Researcher: The target is copper resistance protein C from Enterobacteriaceae, and the binder is a nanobody.

Target sequence: MVFGARQLTFLAVIASFTPSTVFAHAHLVSQTPAADVTVTPAPSKLTLSFSEGVEPGFSGVTLNGPQQQKPATGKVQLAAGNAKTLIVPLETVLTAGDWRVDWHVVSVDGHKTHGSYRFHVK

Starting nanobody: QVQLVESGGGLVQPGGSLRLSCAASGIISKHYSSGWYRQAPGKQRELVARSLSGGITMYADSVKGRFTISRDNDKSTVYLQMNSLKPEDTAVYYCNIIQYYGGYSGYRESWGQGTQVTVSS

Where is the site?

Modeller: Mostly on target loops, around Gly53 to Phe58, Leu78 to Lys84, and Val106 to Lys112. Numbering is sequential along each chain, with no antibody scheme. All structures and binding effects here are computed predictions, not experimental findings.

Researcher: The first round is Y104N/S105T/G106E in CDR3. Tyr104 rests against target Gly53 and Val108, while Ser105 and Gly106 graze the loop around target Ala83. True or false: variant and start bind about equally?

Modeller: False; the variant is predicted to bind better and becomes the parent sequence, the base for further replacements. Asn104 keeps the contact with target Val108. Thr105 makes a backbone-to-backbone hydrogen bond with target Ala83 and touches Lys84, Glu106 stays peripheral, and binder Tyr100 gains packing against target Glu55. The backbone pairing may help, but this round cannot apportion credit.

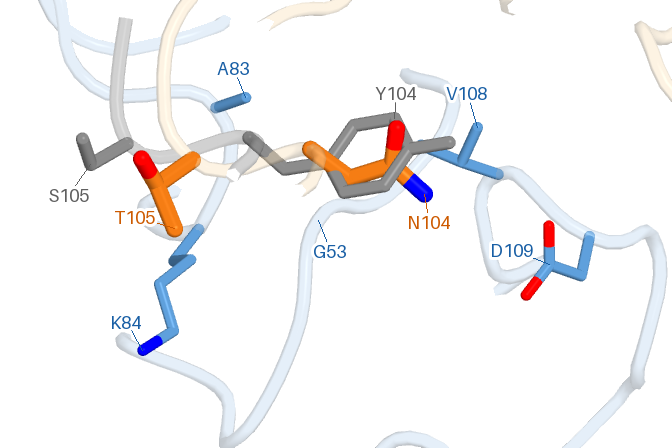
Y104N and S105T, old side chains gray and new orange, with target Gly53, Ala83, Lys84 and Val108 in blue. Throughout, dashed lines are the polar contacts of just the one model drawn; some don't hold up in repeat predictions, and the text doesn't count them.

Researcher: Tyr100 hydrogen-bonds to target Glu55 and the Val54 backbone, and Thr105 pairs with target Ala83. Does Y100R/T105Y do anything to binding?

Modeller: Yes, it greatly weakens predicted binding. The pose shifts, Arg100 finds no stable contact, and Tyr105 makes a backbone hydrogen bond with target Lys84 instead. Losing the aromatic anchor at 100 is a plausible cause, though both replacements could contribute.

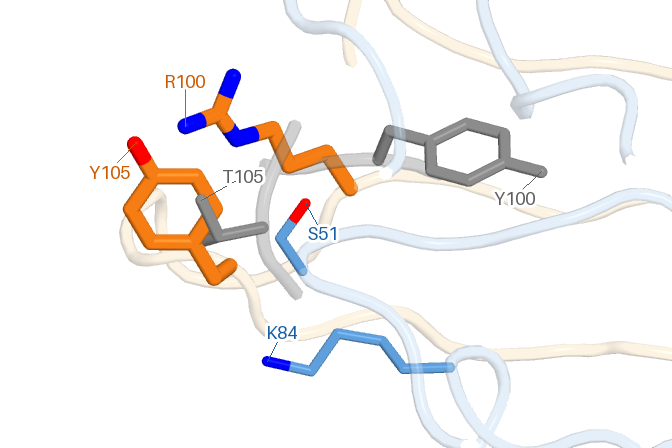
Y100R/T105Y with target Ser51 and Lys84, the old binder laid onto the new pose.

Researcher: Ile98 touches target Pro56, Tyr101 has no lasting contact, and Asn104 touches target Val108. If we introduce I98V/Y101F/N104G, should we expect improvement?

Modeller: No, expect a large decline. Neither Val98 nor Phe101 holds the target, and Gly104 takes over Thr105's bond to target Ala83. Binder Tyr107 also loses its hydrogen bond to target Leu78. Shorter side chains at 98 and 104 may let CDR3 settle less favorably.

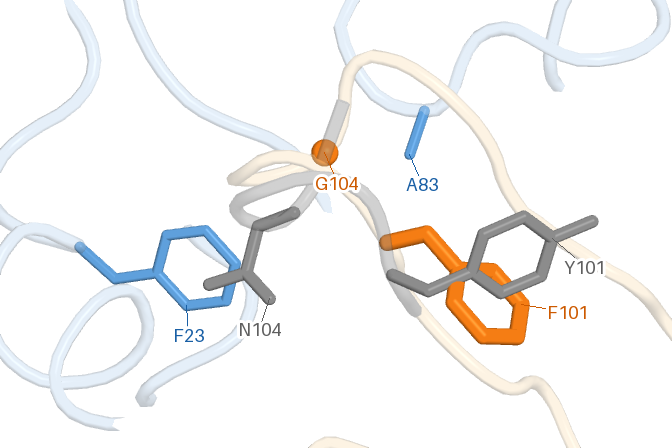
N104G and Y101F with target Phe23 and Ala83, the old binder laid onto the new pose.

Researcher: N104A alone trims the asparagine lying against target Val108. True or false: it binds about as well as the parent sequence?

Modeller: False; modelled binding is worse. Ala104 takes the bond to target Ala83 and the contact with Lys84 away from Thr105. Glycine shows a similar slip, suggesting that very small residues here let the loop slide out of register.

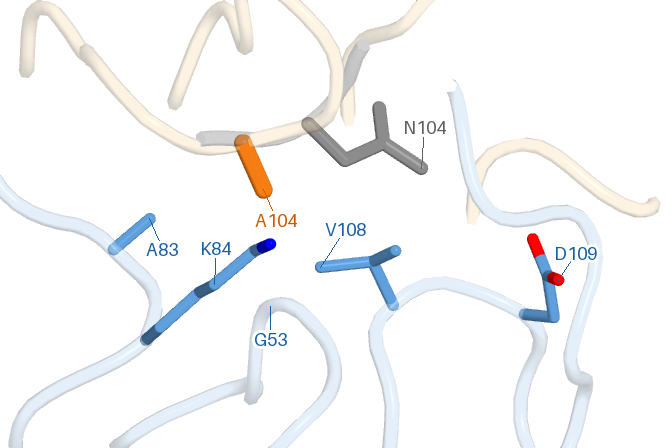
N104A with target Ala83, Lys84 and Val108.

Researcher: In CDR2, Ile56 sits against target Gly110. Does I56V affect binding at all?

Modeller: Not really; it is predicted to be neutral, and Ile56 stays. Valine, one carbon smaller, only brushes target Asp109 and Gly110, so that bit of packing probably contributes little.

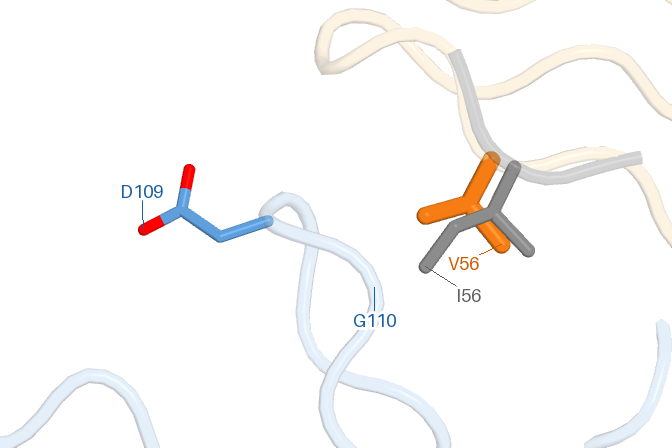
I56V with target Asp109 and Gly110.

Researcher: Binder Gly54, also in CDR2, has no stable contact. Should we expect G54S to improve the binder?

Modeller: Yes, improvement is expected, and it joins the parent sequence. Ser54 lies against target Asp109 and hydrogen-bonds to its backbone. A small polar side chain seems to reach a partner that glycine leaves unused.

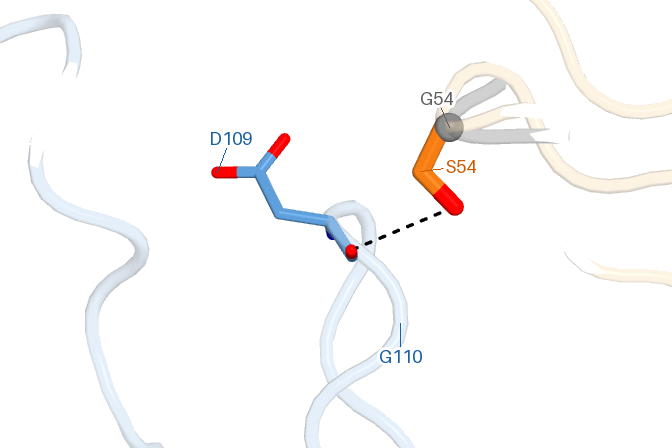
G54S with target Asp109 and Gly110.

Researcher: Q99E/Y101F changes two CDR3 residues with no steady hold on the target. True or false: binding stays about the same?

Modeller: True, in the prediction, so the parent sequence stands. Glu99 and Phe101 do not engage the target either, which probably explains why adding a charge and removing a hydroxyl make little difference.

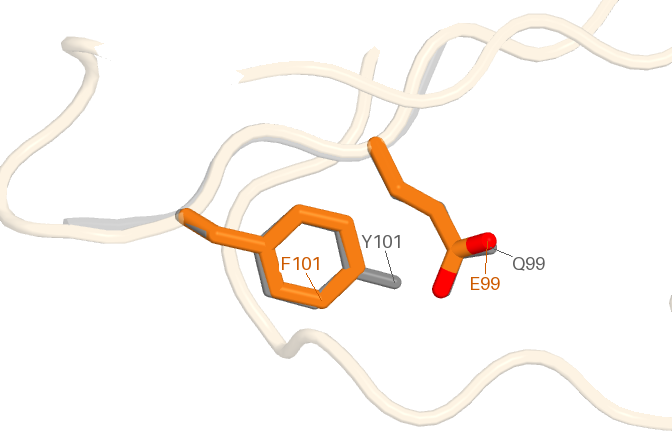
Q99E/Y101F, with no target residue close enough to draw.

Researcher: Thr105 pairs with the backbone of target Ala83 and touches Lys84. Does T105Y do anything by itself?

Modeller: Yes, it weakens computed binding. Tyr105 keeps both interactions and adds packing against target Asn82, so the contacts do not explain the decline. Touching more of the target is not necessarily a gain.

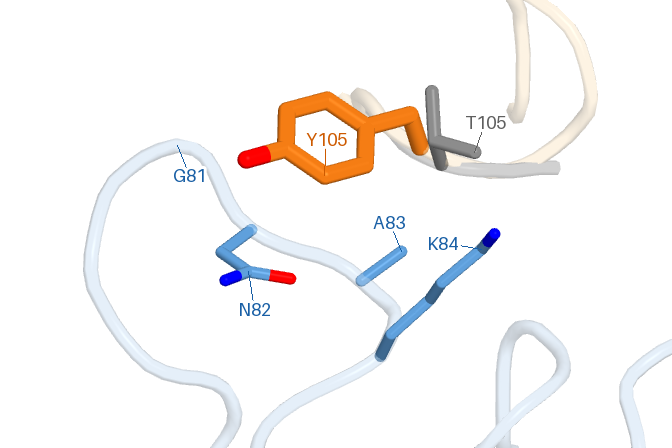
T105Y with target Asn82, Ala83 and Lys84.

Researcher: Binder Ser53 hydrogen-bonds to the backbone of target Val108, and Ile98 meets target Pro56. Would S53D/I98V be an improvement?

Modeller: No, expect a steep decline. No reliable pose emerges, so there are no new contacts to read. Aspartate might be repelled by target Asp109, and valine might fall short of target Pro56, but neither effect is isolated.

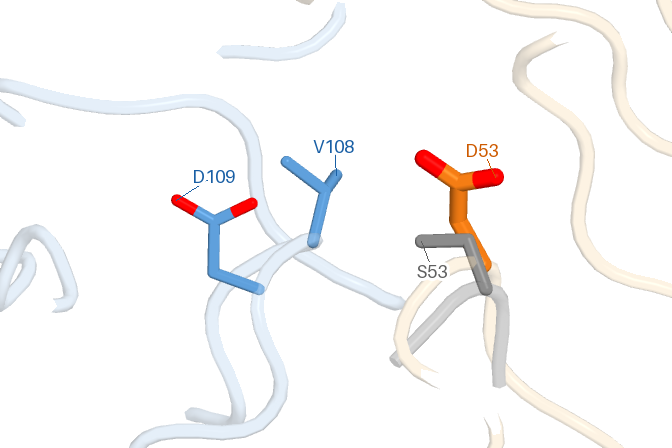
S53D with target Val108 and Asp109.

Researcher: I56Q/N104Y replaces the residues touching target Gly110 and Val108, respectively. True or false: variant and parent sequence bind about equally?

Modeller: False; the variant is predicted to bind far worse. Gln56 and Tyr104 keep those contacts, but Tyr100 loses its hydrogen bond to the backbone of target Val54. The bulky ring at 104 may disturb CDR3, though the more polar Gln56 could share responsibility.

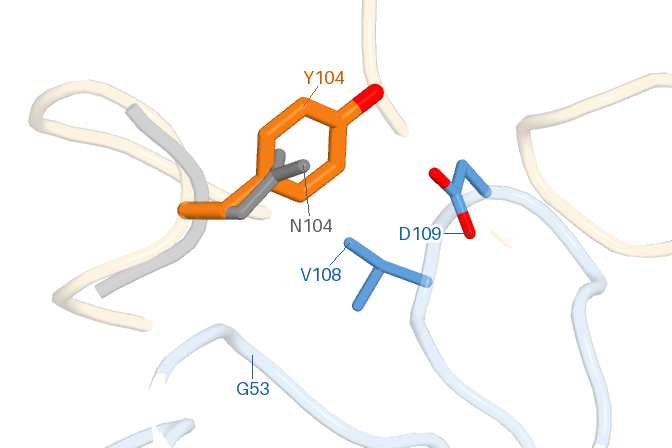
N104Y with target Gly53, Val108 and Asp109.

Researcher: Binder Arg50 forms a salt bridge with target Glu55, Tyr100 hydrogen-bonds to that same glutamate, and Glu106 skims target Gly81 and Ala83. Does R50E/Y100L/E106V change binding?

Modeller: Yes, predicted binding is much weaker, and the binder cannot be placed with confidence. Glu50 would put a negative charge beside target Glu55, and leucine has no hydroxyl to offer it. That is the likely trouble, although the three effects cannot be separated.

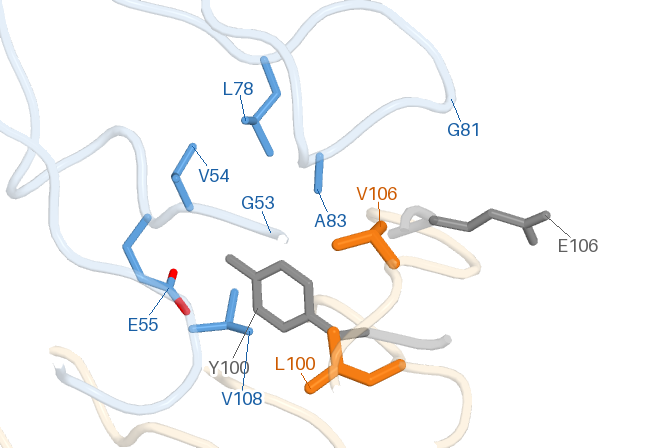
Y100L and E106V with target Val54, Glu55, Gly81, Ala83 and Val108.

Researcher: Ser53 bonds to target Val108, binder Met58 lies against target Phe58 and Val106, and Tyr100 nestles among target Glu55, Ala83 and Val108. Should S53Q/M58F/Y100K improve things?

Modeller: No, expect a large drop, again with no trustworthy pose. Lysine could complement the glutamate's charge but probably cannot reproduce the ring's packing. Each variant lacking Tyr100 fares far worse, though always alongside other replacements.

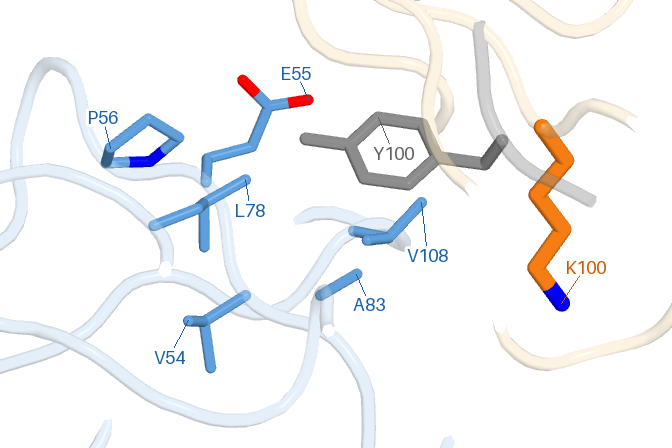
Y100K with target Glu55, Ala83 and Val108, the variant laid onto the earlier design's pose.

Researcher: This round is Q99E alone, where the glutamine has no regular target partner. True or false: binding is about equal?

Modeller: True, as modelled, and Gln99 stays. Glu99 finds no partner either, consistent with a side chain that plays little part in the interface.

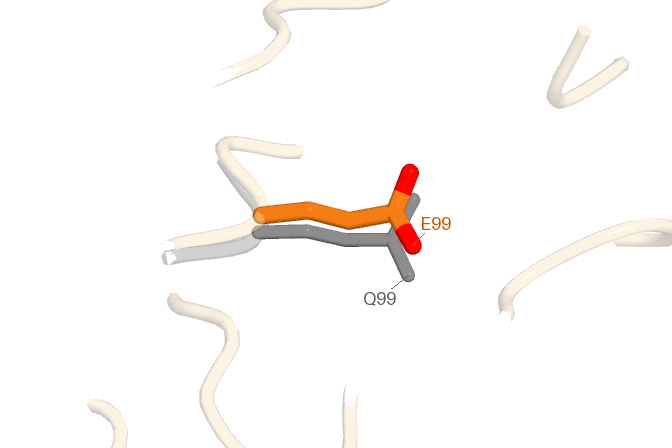
Q99E, with no target residue near enough to show.

Researcher: Ser53 has its hydrogen bond to the backbone of target Val108, while binder Glu109 makes no persistent contact. Does S53I/E109Q do anything?

Modeller: Yes, it strengthens predicted binding, and both replacements enter the parent sequence. Ile53 packs against target Val108, while Gln109 remains unengaged. Hydrophobic contact may be worth more here than a hydrogen bond that competes with water, but removing the binder's charge at 109 could also help.

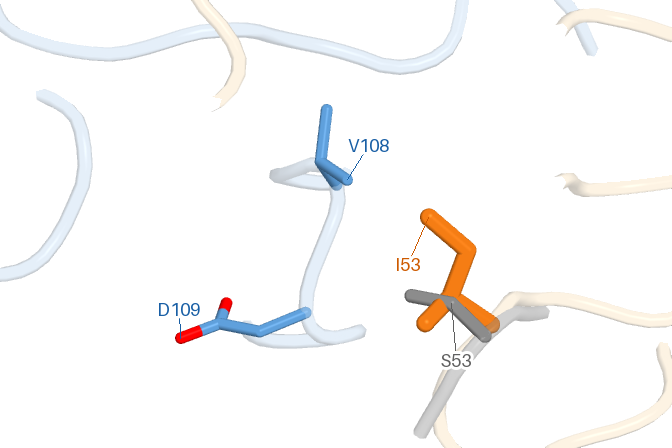
S53I with target Val108 and Asp109.

Researcher: Asn104 also touches target Val108. If we introduce N104Y alone, should we expect a gain?

Modeller: No, expect a large decline. Tyr104 still touches target Val108, but Ile53 no longer does, suggesting that the ring crowds this shared patch. Since alanine also fares worse, asparagine seems to offer a suitable intermediate size.

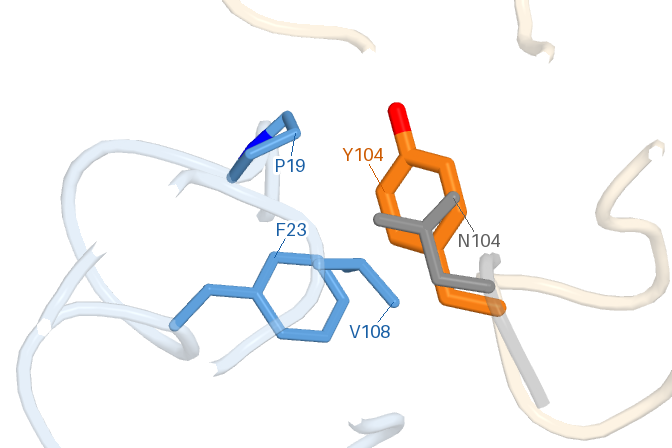
N104Y with target Pro19, Phe23 and Val108.

Researcher: Binder Glu106 only grazes target Gly81 and Ala83. True or false: E106D binds about as well as the parent sequence?

Modeller: True, by prediction, so Glu106 stays. Asp106 rests against target Gly81, but shortening a peripheral side chain while keeping its charge apparently matters little.

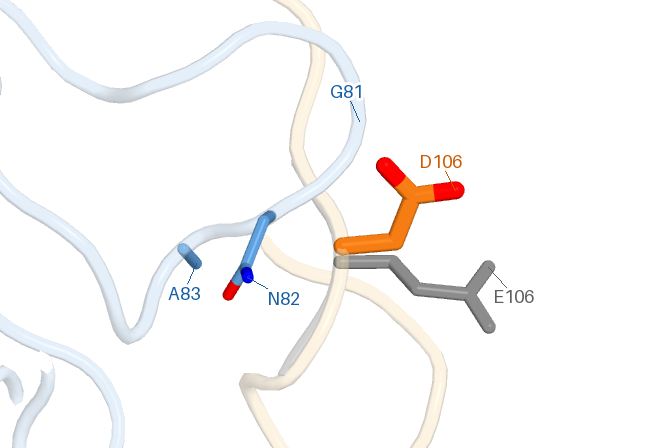
E106D with target Gly81, Asn82 and Ala83.

Researcher: Which design is best overall?

Modeller: The one carrying S53I/G54S/Y104N/S105T/G106E/E109Q. It is predicted to bind far better than the start, with a confidently modelled interface.

Final sequence: QVQLVESGGGLVQPGGSLRLSCAASGIISKHYSSGWYRQAPGKQRELVARSLISGITMYADSVKGRFTISRDNDKSTVYLQMNSLKPEDTAVYYCNIIQYYGGNTEYRQSWGQGTQVTVSS

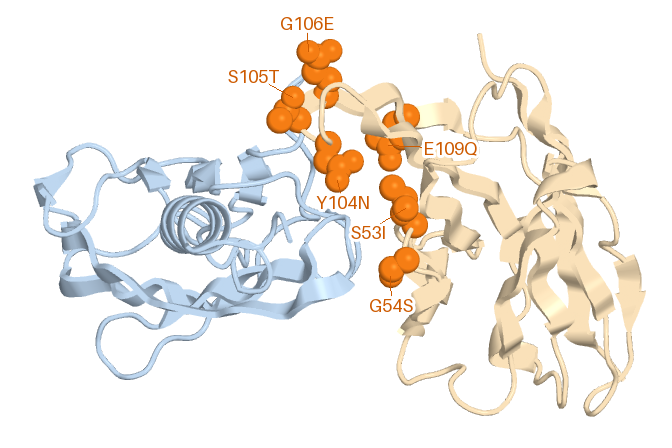
The final complex, target pale blue and binder pale orange, with side chains that differ from the start as orange spheres.

Researcher: What does this target want from a binder?

Modeller: The predictions favor surrounding target Glu55 with a positive charge and hydrogen-bond donors, supplied by binder Arg50, Ser33 and Tyr100, with Leu52 packed alongside. Nonpolar side chains flank that center: binder Leu47 and Met58 on target Phe58, Ile98 on target Pro56, and Ile53 on target Val108.

In CDR3, they favor a mid-sized asparagine at 104, threonine at 105 with its backbone paired to target Ala83, and Tyr107 along the target loop from Leu78 to Ala83, though no round replaces that tyrosine. Serine is favored over glycine at binder position 54, although its contact with target Asp109 is not a steady feature of the final model. Binder positions 56, 99, 101 and 106 tolerate conservative replacements.

The predictions argue against tiny or bulky residues at 104 and tyrosine at 105. Less certainly, because the evidence comes from combined replacements, they also disfavor acidic residues at 50 or 53, shortening Ile98, and giving up Tyr100.